Fitting a Helical Minibinder to a Cupin

The target is a cupin, a member of a protein family built around a small β-barrel. The site addressed here is made mostly of loops and strands, where a patch of glycine, alanine and proline lies among acidic side chains.

Target sequence: MSDTGDPESVVKRGDDVDYEPVDAAEGLSKGVLLDESDGAPNFAMRRFELAPGAAVPRHTNAVEHEQYVLAGEYVVGIGDEERTVSPGDALLIPAGVEHWYRNEGDEPGAFICAVPNGDDTIELVE

Starting binder, 90 residues: NREENLKEFERIMEIFKRFLKRYRKKADPKALKLISRMEKAAEKEDFEEFKKIIEDIEEAKKSAPNKTRRFYEQMMFQARKLIRLNELLQ

Co-folded model of the target and the binder:
Amino acid sequence: MSDTGDPESVVKRGDDVDYEPVDAAEGLSKGVLLDESDGAPNFAMRRFELAPGAAVPRHTNAVEHEQYVLAGEYVVGIGDEERTVSPGDALLIPAGVEHWYRNEGDEPGAFICAVPNGDDTIELVE
Amino acid sequence: NREENLKEFERIMEIFKRFLKRYRKKADPKALKLISRMEKAAEKEDFEEFKKIIEDIEEAKKSAPNKTRRFYEQMMFQARKLIRLNELLQ
């Protein structure tokens, strides 16, 4: 039995992460890796999977999102620009900037997403 | 509308067939059976069989490890989308 002292450390096993569909985006699922409930006071780390053929509609977020691509090759629209991303790429989506995703590949897209704790209001754009 | 639905149907069907082919090598025996049934149904465009396979996938998902569950969800997403597009094209 090891004593890690203060503050508590956390290691979560990948196979124990539960994924939930994202209501506004068919084919996108979200797994929360670490957040405030684990003792992380500043930001949350999530992993998203984007099914083959899925498209996430245009939306904005109240806070910035920082992403790191883990798997797949898919298209991201950010503001007026559209880019194909692949594993190893990093993205910054500033607060209030319109963005969307489209996975036209035959394997899942996957990315880590870090967001500040607090209000992460999502606004769909018509 | 009909033209857009047909383009989307063809796009998703192509993606679906490639997805199934890519992941059959990683699938456990139960998943492999479901993949094979779905491949046959997709080739025949047998969407009543799609519905039956989706029911069997939902059952298989209940006892599957997390990675396999996510694979099953992705299969069902694509299959359900194809069912809906086929209905719009009728």

The binder meets this site with helices 1 and 4. Helix 1 faces the target's P52 and G53 and the loop carrying E104, D106 and E107. Helix 4 runs from the target's D15, past E49 and A51, to E26.

Every structure described here, and every gain, loss or lack of change in binding, is estimated by computation rather than measured. Each mutant makes one swap in the parent, meaning the best design so far, and is compared with it. Swaps always refer to binder residues.

1. What does R18Y do? The binder's R18, on helix 1, rests against target D106 and forms a salt bridge with it. Prediction: The swap diminishes binding, and the starting design remains the parent. The mutant cannot be placed on the target with confidence, so the tyrosine's contacts are unknown. A neutral ring is probably a poor substitute for a positive charge beside this acidic loop.

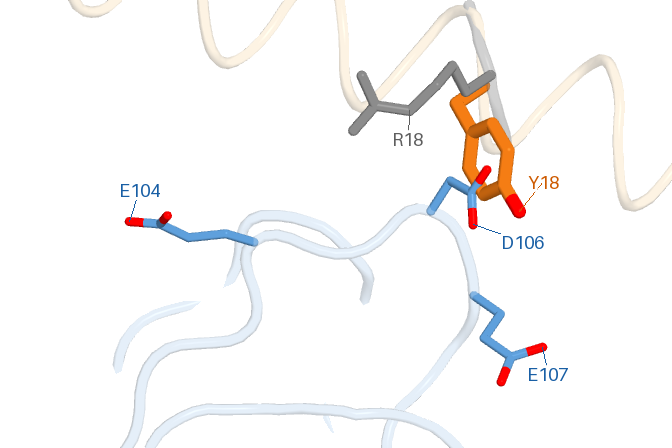
R18Y laid onto the parent's pose, with the old side chain in gray, the new one in orange, and target E104, D106 and E107 in blue. Here and below, any dashes link polar atoms that lie close in one sampled model; the description keeps to bonds found in a majority of the models.

2. The binder's I12, also on helix 1, lies against target G53. How does I12M fare? Prediction: It boosts binding, and this mutant becomes the parent. Methionine touches the same G53, so the contacts alone do not explain the gain. Glycine leaves its backbone exposed, and a flexible, unbranched side chain may settle over it more comfortably than isoleucine does.

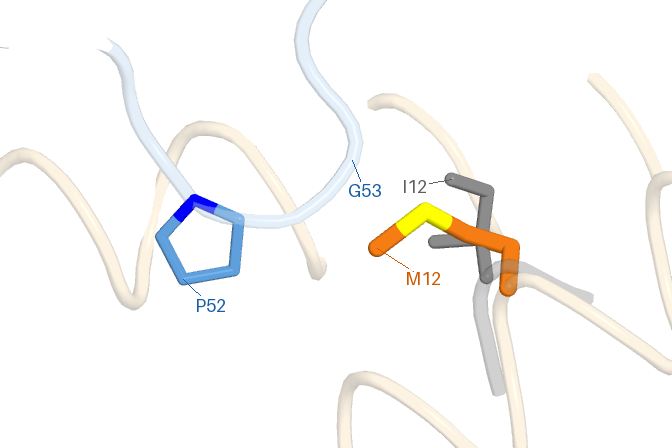
I12M beside target P52 and G53.

3. In this parent, K81 on helix 4 donates a hydrogen bond to the backbone of target G53. What follows from K81T? Prediction: Binding is expected to diminish, so lysine stays. Threonine makes no lasting contact with the target. Although its hydroxyl can form hydrogen bonds, it sits close to the helix and probably cannot span the gap that lysine crosses.

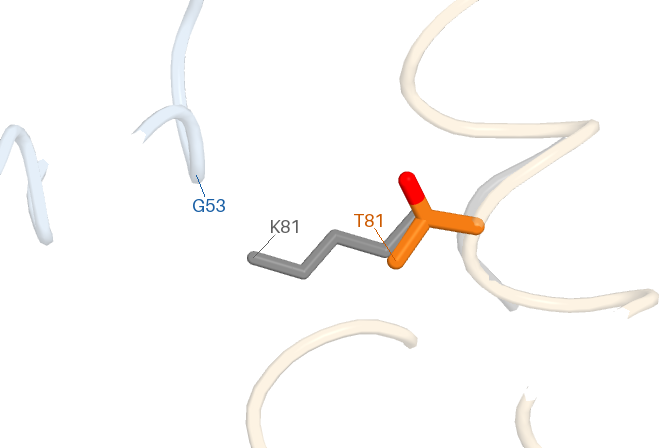
K81T with target G53.

4. What about Q74P, at a helix 4 position where glutamine touches target A51 and P108? Prediction: Proline diminishes binding and is not kept. It still meets A51 but no longer reaches P108. Proline also lacks the backbone amide hydrogen that a helix relies on, so both shorter reach and a disturbed helix may contribute.

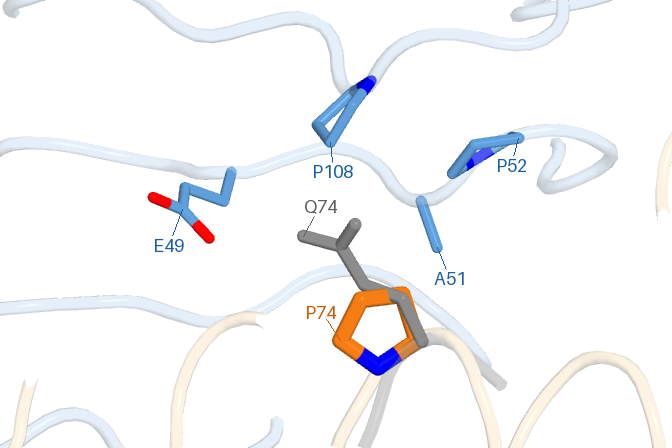
Q74P among target E49, A51, P52 and P108.

5. The binder's R70 lies against target Y19 and E49 and forms a salt bridge with E49, while sitting near the like charge of target R47. What is the net effect of R70N? Prediction: Binding is greatly diminished, and the parent stands. No reliable bound arrangement emerges for the mutant. Short, neutral asparagine presumably gives up both the salt bridge and the packing, which would outweigh any relief from repulsion by R47.

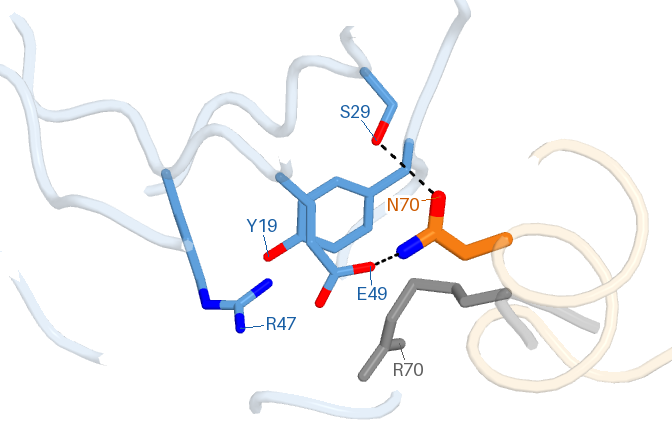
R70N with target Y19, S29, R47 and E49.

6. The ring of the binder's F77 covers target E26, G27, A51, G53 and A54. What happens when F77Y adds a hydroxyl? Prediction: The added group diminishes binding, so phenylalanine is retained. Tyrosine loses G53 while keeping the other neighbors, and elsewhere binder N66 comes to rest against target D15. This patch of small residues may have no good place for a polar tip, forcing the ring to shift.

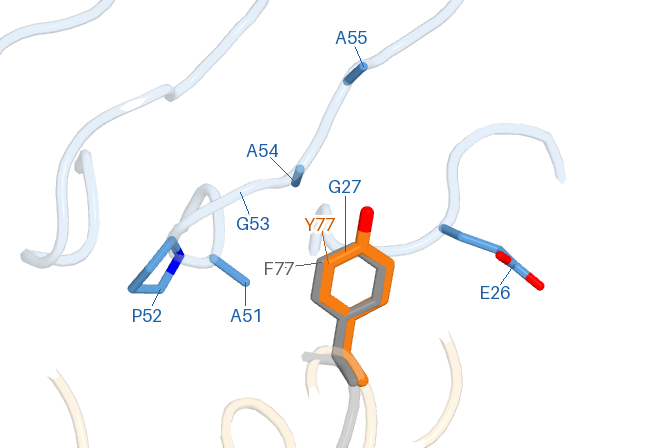
F77Y with target E26, G27 and the stretch from A51 to A55.

7. The binder's Q78 leans on target P52. Does Q78L make a difference? Prediction: Binding is essentially unchanged, and the swap is not carried forward. Leucine also touches P52, while binder K81 loses its hydrogen bond to the backbone of target G53. A nonpolar side chain ought to suit the proline ring, but any benefit may be offset by that loss.

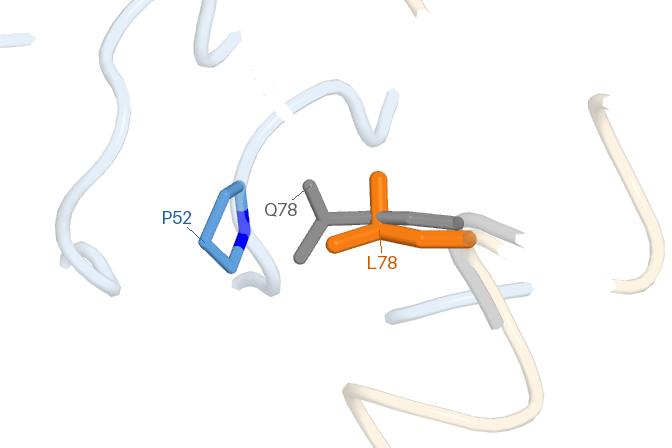
Q78L next to target P52.

8. How does F77K change things, replacing the ring that spans target E26, G27, A51, G53 and A54? Prediction: It sharply diminishes binding, and F77 stays. The mutant's position on the target is uncertain. Lysine could in principle pair with E26, but most of this patch is glycine and alanine, which seem to need a broad nonpolar face. That reading also fits the milder setback with tyrosine.

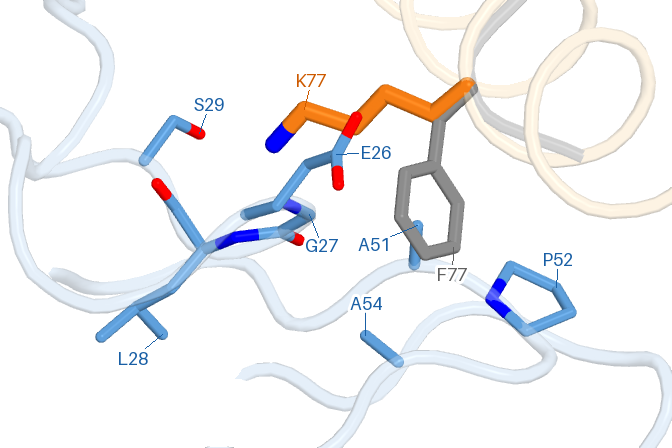
F77K laid onto the parent's pose, with target residues including E26, G27, A51 and A54.

9. On helix 1, F19 touches target P52. What comes of F19L? Prediction: Diminished binding, so the parent is kept. Leucine has no persistent target contact, and the contacts along the helix rearrange. Binder R11 gains hydrogen bonds to the backbone of target E104 and G105 and a salt bridge with D106. Meanwhile binder I15 leaves E104, R18 stops resting on D106, and R22 loses its salt bridge to D106. The larger ring probably helps seat the whole helix.

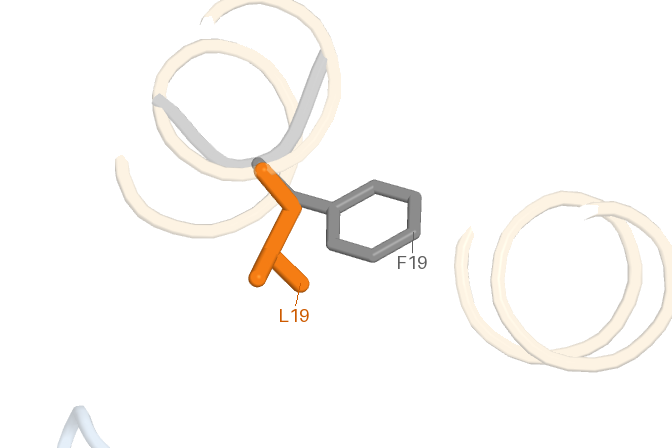
F19L with the parent laid onto the mutant's pose, and no target residue near enough to draw.

10. The binder's N66, on helix 4, hydrogen bonds to the backbone of target D15. Where does N66M lead? Prediction: Methionine diminishes binding and is set aside. It only grazes target D15, V17, D18 and Y19, and binder Q78 loses touch with target P52. Loose nonpolar contact apparently cannot replace a well-directed hydrogen bond at this end of the helix.

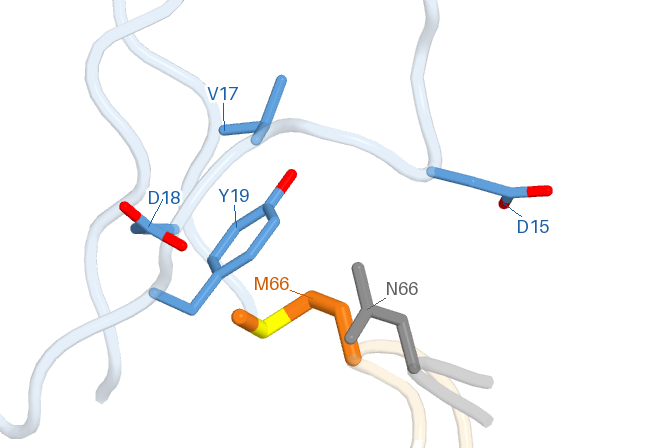
N66M near target D15, V17, D18 and Y19.

11. Q74E keeps the shape of the glutamine lying against target A51 and P108 but adds a charge. How does binding respond? Prediction: It diminishes, and the parent is unchanged. The new glutamate sits close to target E49, making repulsion the likely cause. Elsewhere, binder M12, I15 and R18 lose their packing against target G53, E104 and D106, respectively. New hydrogen bonds from binder R11 to the backbone of target E104 and G105, and contact between binder N66 and target D18, do not appear to compensate.

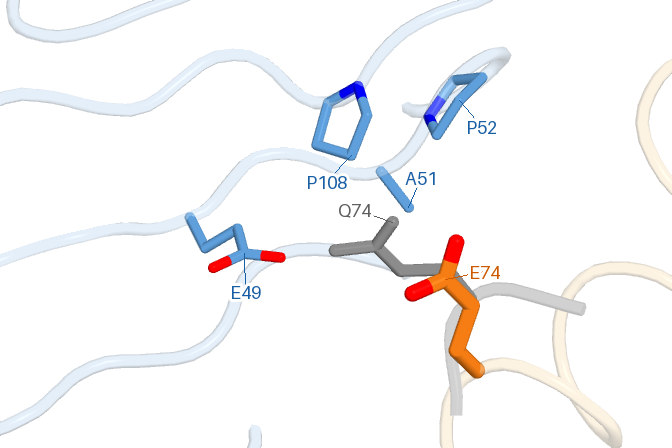
Q74E with target E49, A51, P52 and P108.

12. The binder's I15 nestles against target P52 and E104. What should we expect from I15M? Prediction: Binding diminishes steeply, so isoleucine remains. There is no trustworthy bound model from which to read a cause, though the compact, branched shape of isoleucine may be what fits here. The same exchange is favorable at position 12, so its value depends on the surroundings.

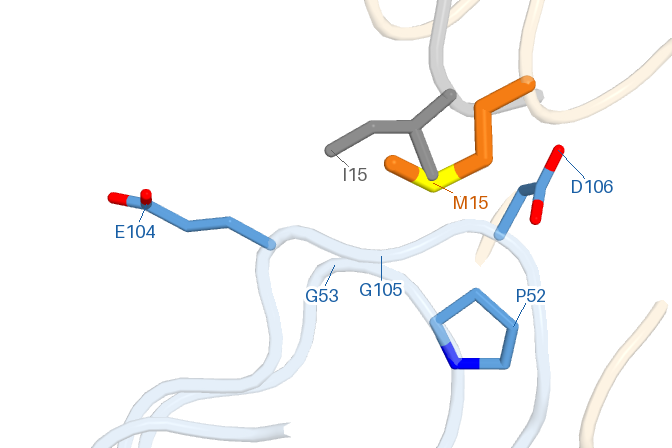
I15M with target P52, G53, E104, G105 and D106.

13. What does Q78M do to the binder, whose glutamine at this position rests on target P52? Prediction: The swap boosts binding and joins I12M in the new parent. Methionine keeps the contact with P52, while target E104 now touches binder R11 instead of I15. Since leucine brings no gain, hydrophobicity alone is an unlikely explanation. The longer, more pliable methionine may fit the proline ring better.

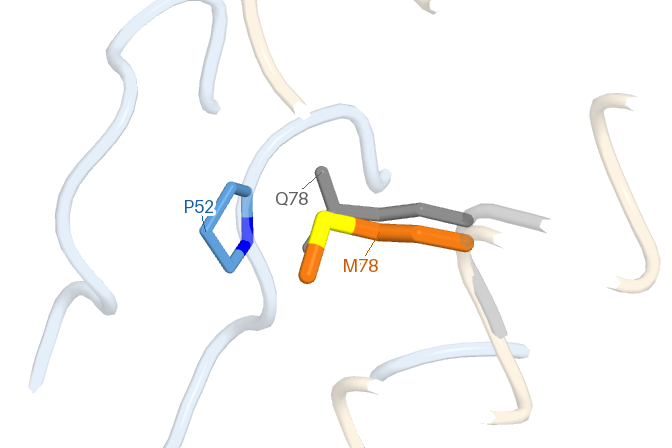
Q78M beside target P52.

14. P29, on binder helix 2, has no regular contact with the target. Does P29E matter? Prediction: Binding holds about level, and the parent keeps proline. Glutamate does not engage the target either, which probably explains why so large a chemical change has so little effect.

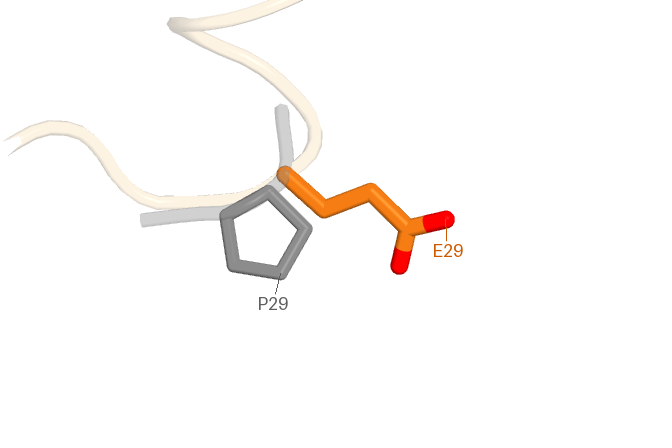
P29E, with no target residue close enough to show.

15. On helix 4, R84 forms a salt bridge with target E26. What is the result of R84S? Prediction: Serine diminishes binding, so arginine is kept. The new side chain finds no steady partner, and the hydrogen bond from binder K81 to target G53 disappears as well. The salt bridge may help hold this part of the helix against the target.

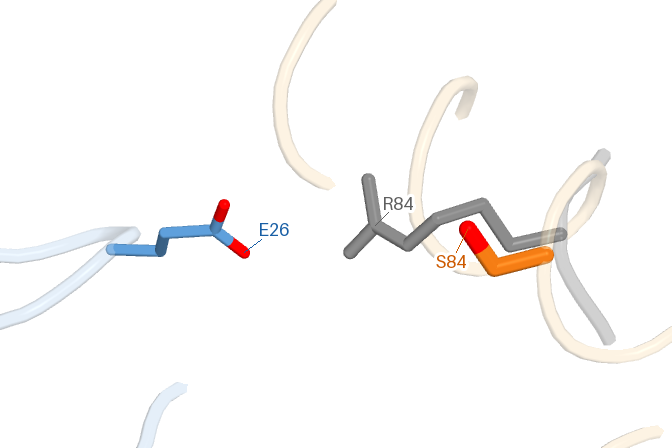
R84S with target E26.

16. In the current parent, Q74 touches target A51 and P108 and also hydrogen bonds to E49. How does Q74M compare? Prediction: Binding is boosted, and the mutant takes over as parent. Methionine gives up the hydrogen bond but lies against E49, A51 and P108. Taken with proline and glutamate, this suggests that the position suits a long, uncharged side chain, with nonpolar packing worth more than the polar bond.

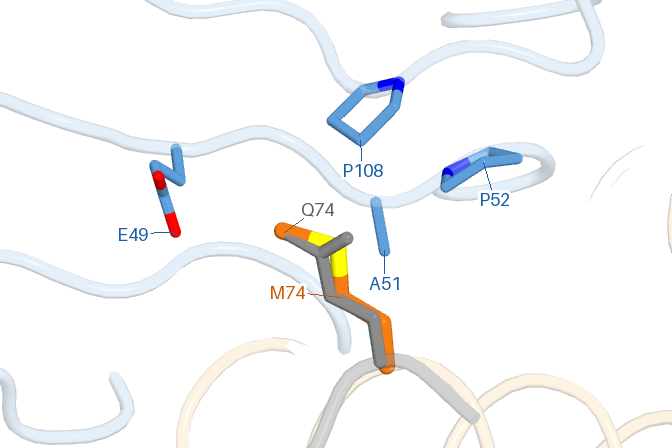
Q74M among target E49, A51, P52 and P108.

17. The binder's C-terminal Q90 sits in a loop and makes no sustained target contact. What does Q90N change? Prediction: Binding stays much the same, and the swap is not adopted. Asparagine also has no stable partner on the target, so shortening this amide probably leaves the interface undisturbed.

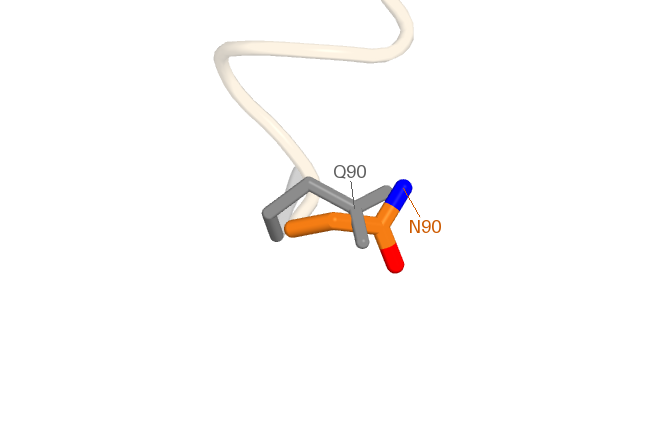
Q90N, with no target residue within drawing range.

18. What happens with R70M, given that the binder's arginine touches target Y19, pairs with E49 and lies near R47? Prediction: The swap diminishes binding, and arginine stays. Methionine preserves the packing against Y19 and E49 but cannot form the salt bridge. The loss is milder than with asparagine, although the parents differ, suggesting that length and positive charge both contribute.

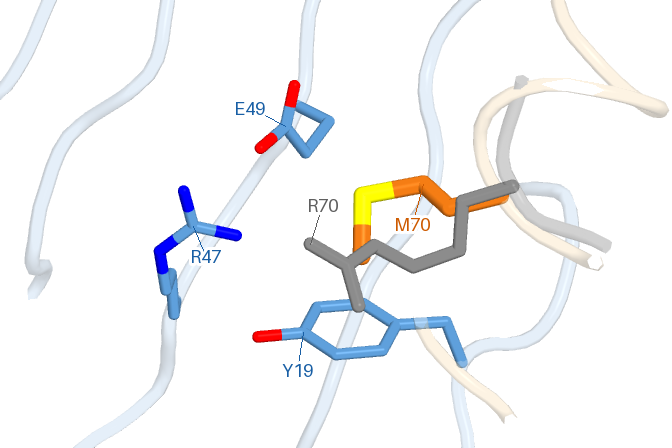
R70M with target Y19, R47 and E49.

The best design overall carries I12M, Q74M and Q78M, and it is predicted to bind far better than the starting design, with a confidently modelled interface.

Final sequence: NREENLKEFERMMEIFKRFLKRYRKKADPKALKLISRMEKAAEKEDFEEFKKIIEDIEEAKKSAPNKTRRFYEMMMFMARKLIRLNELLQ

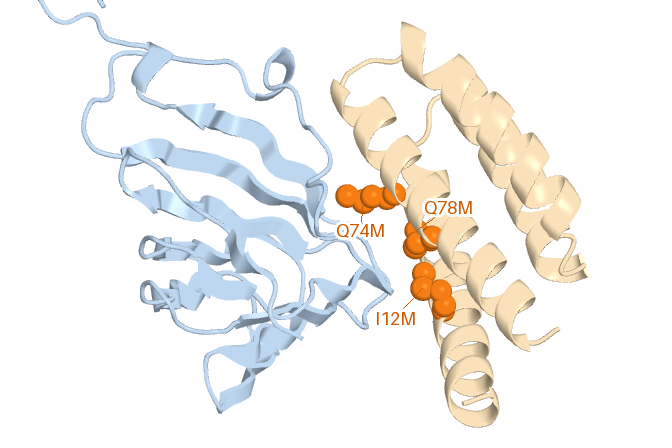
The whole final complex, with the target in pale blue, the binder in pale orange, and the side chains changed by I12M, Q74M and Q78M as orange spheres.

What, then, does this target want from a binder? Over the target's small residues from A51 to A54 and the nearby P108, the predictions favor nonpolar side chains of particular shapes: flexible methionine at binder positions 12, 74 and 78, branched isoleucine at 15, and phenylalanine at 19 and 77. Around that patch they favor long, positive side chains facing the acids, with binder R18 against target D106, R70 paired with target E49 and R84 with target E26. Binder R22 also pairs with target D106 and E107 in the final model, though no swap tests it. Binder N66 and K81 supply hydrogen bonds to the target's backbone.

The predictions argue against trading those arginines for neutral residues, or losing the backbone hydrogen bonds at 66 and 81. They also disfavor an acid or proline at 74, a polar or charged tip at 77, and the smaller leucine at 19. Even methionine is favored only where it fits, and is best avoided at 15, 66 and 70.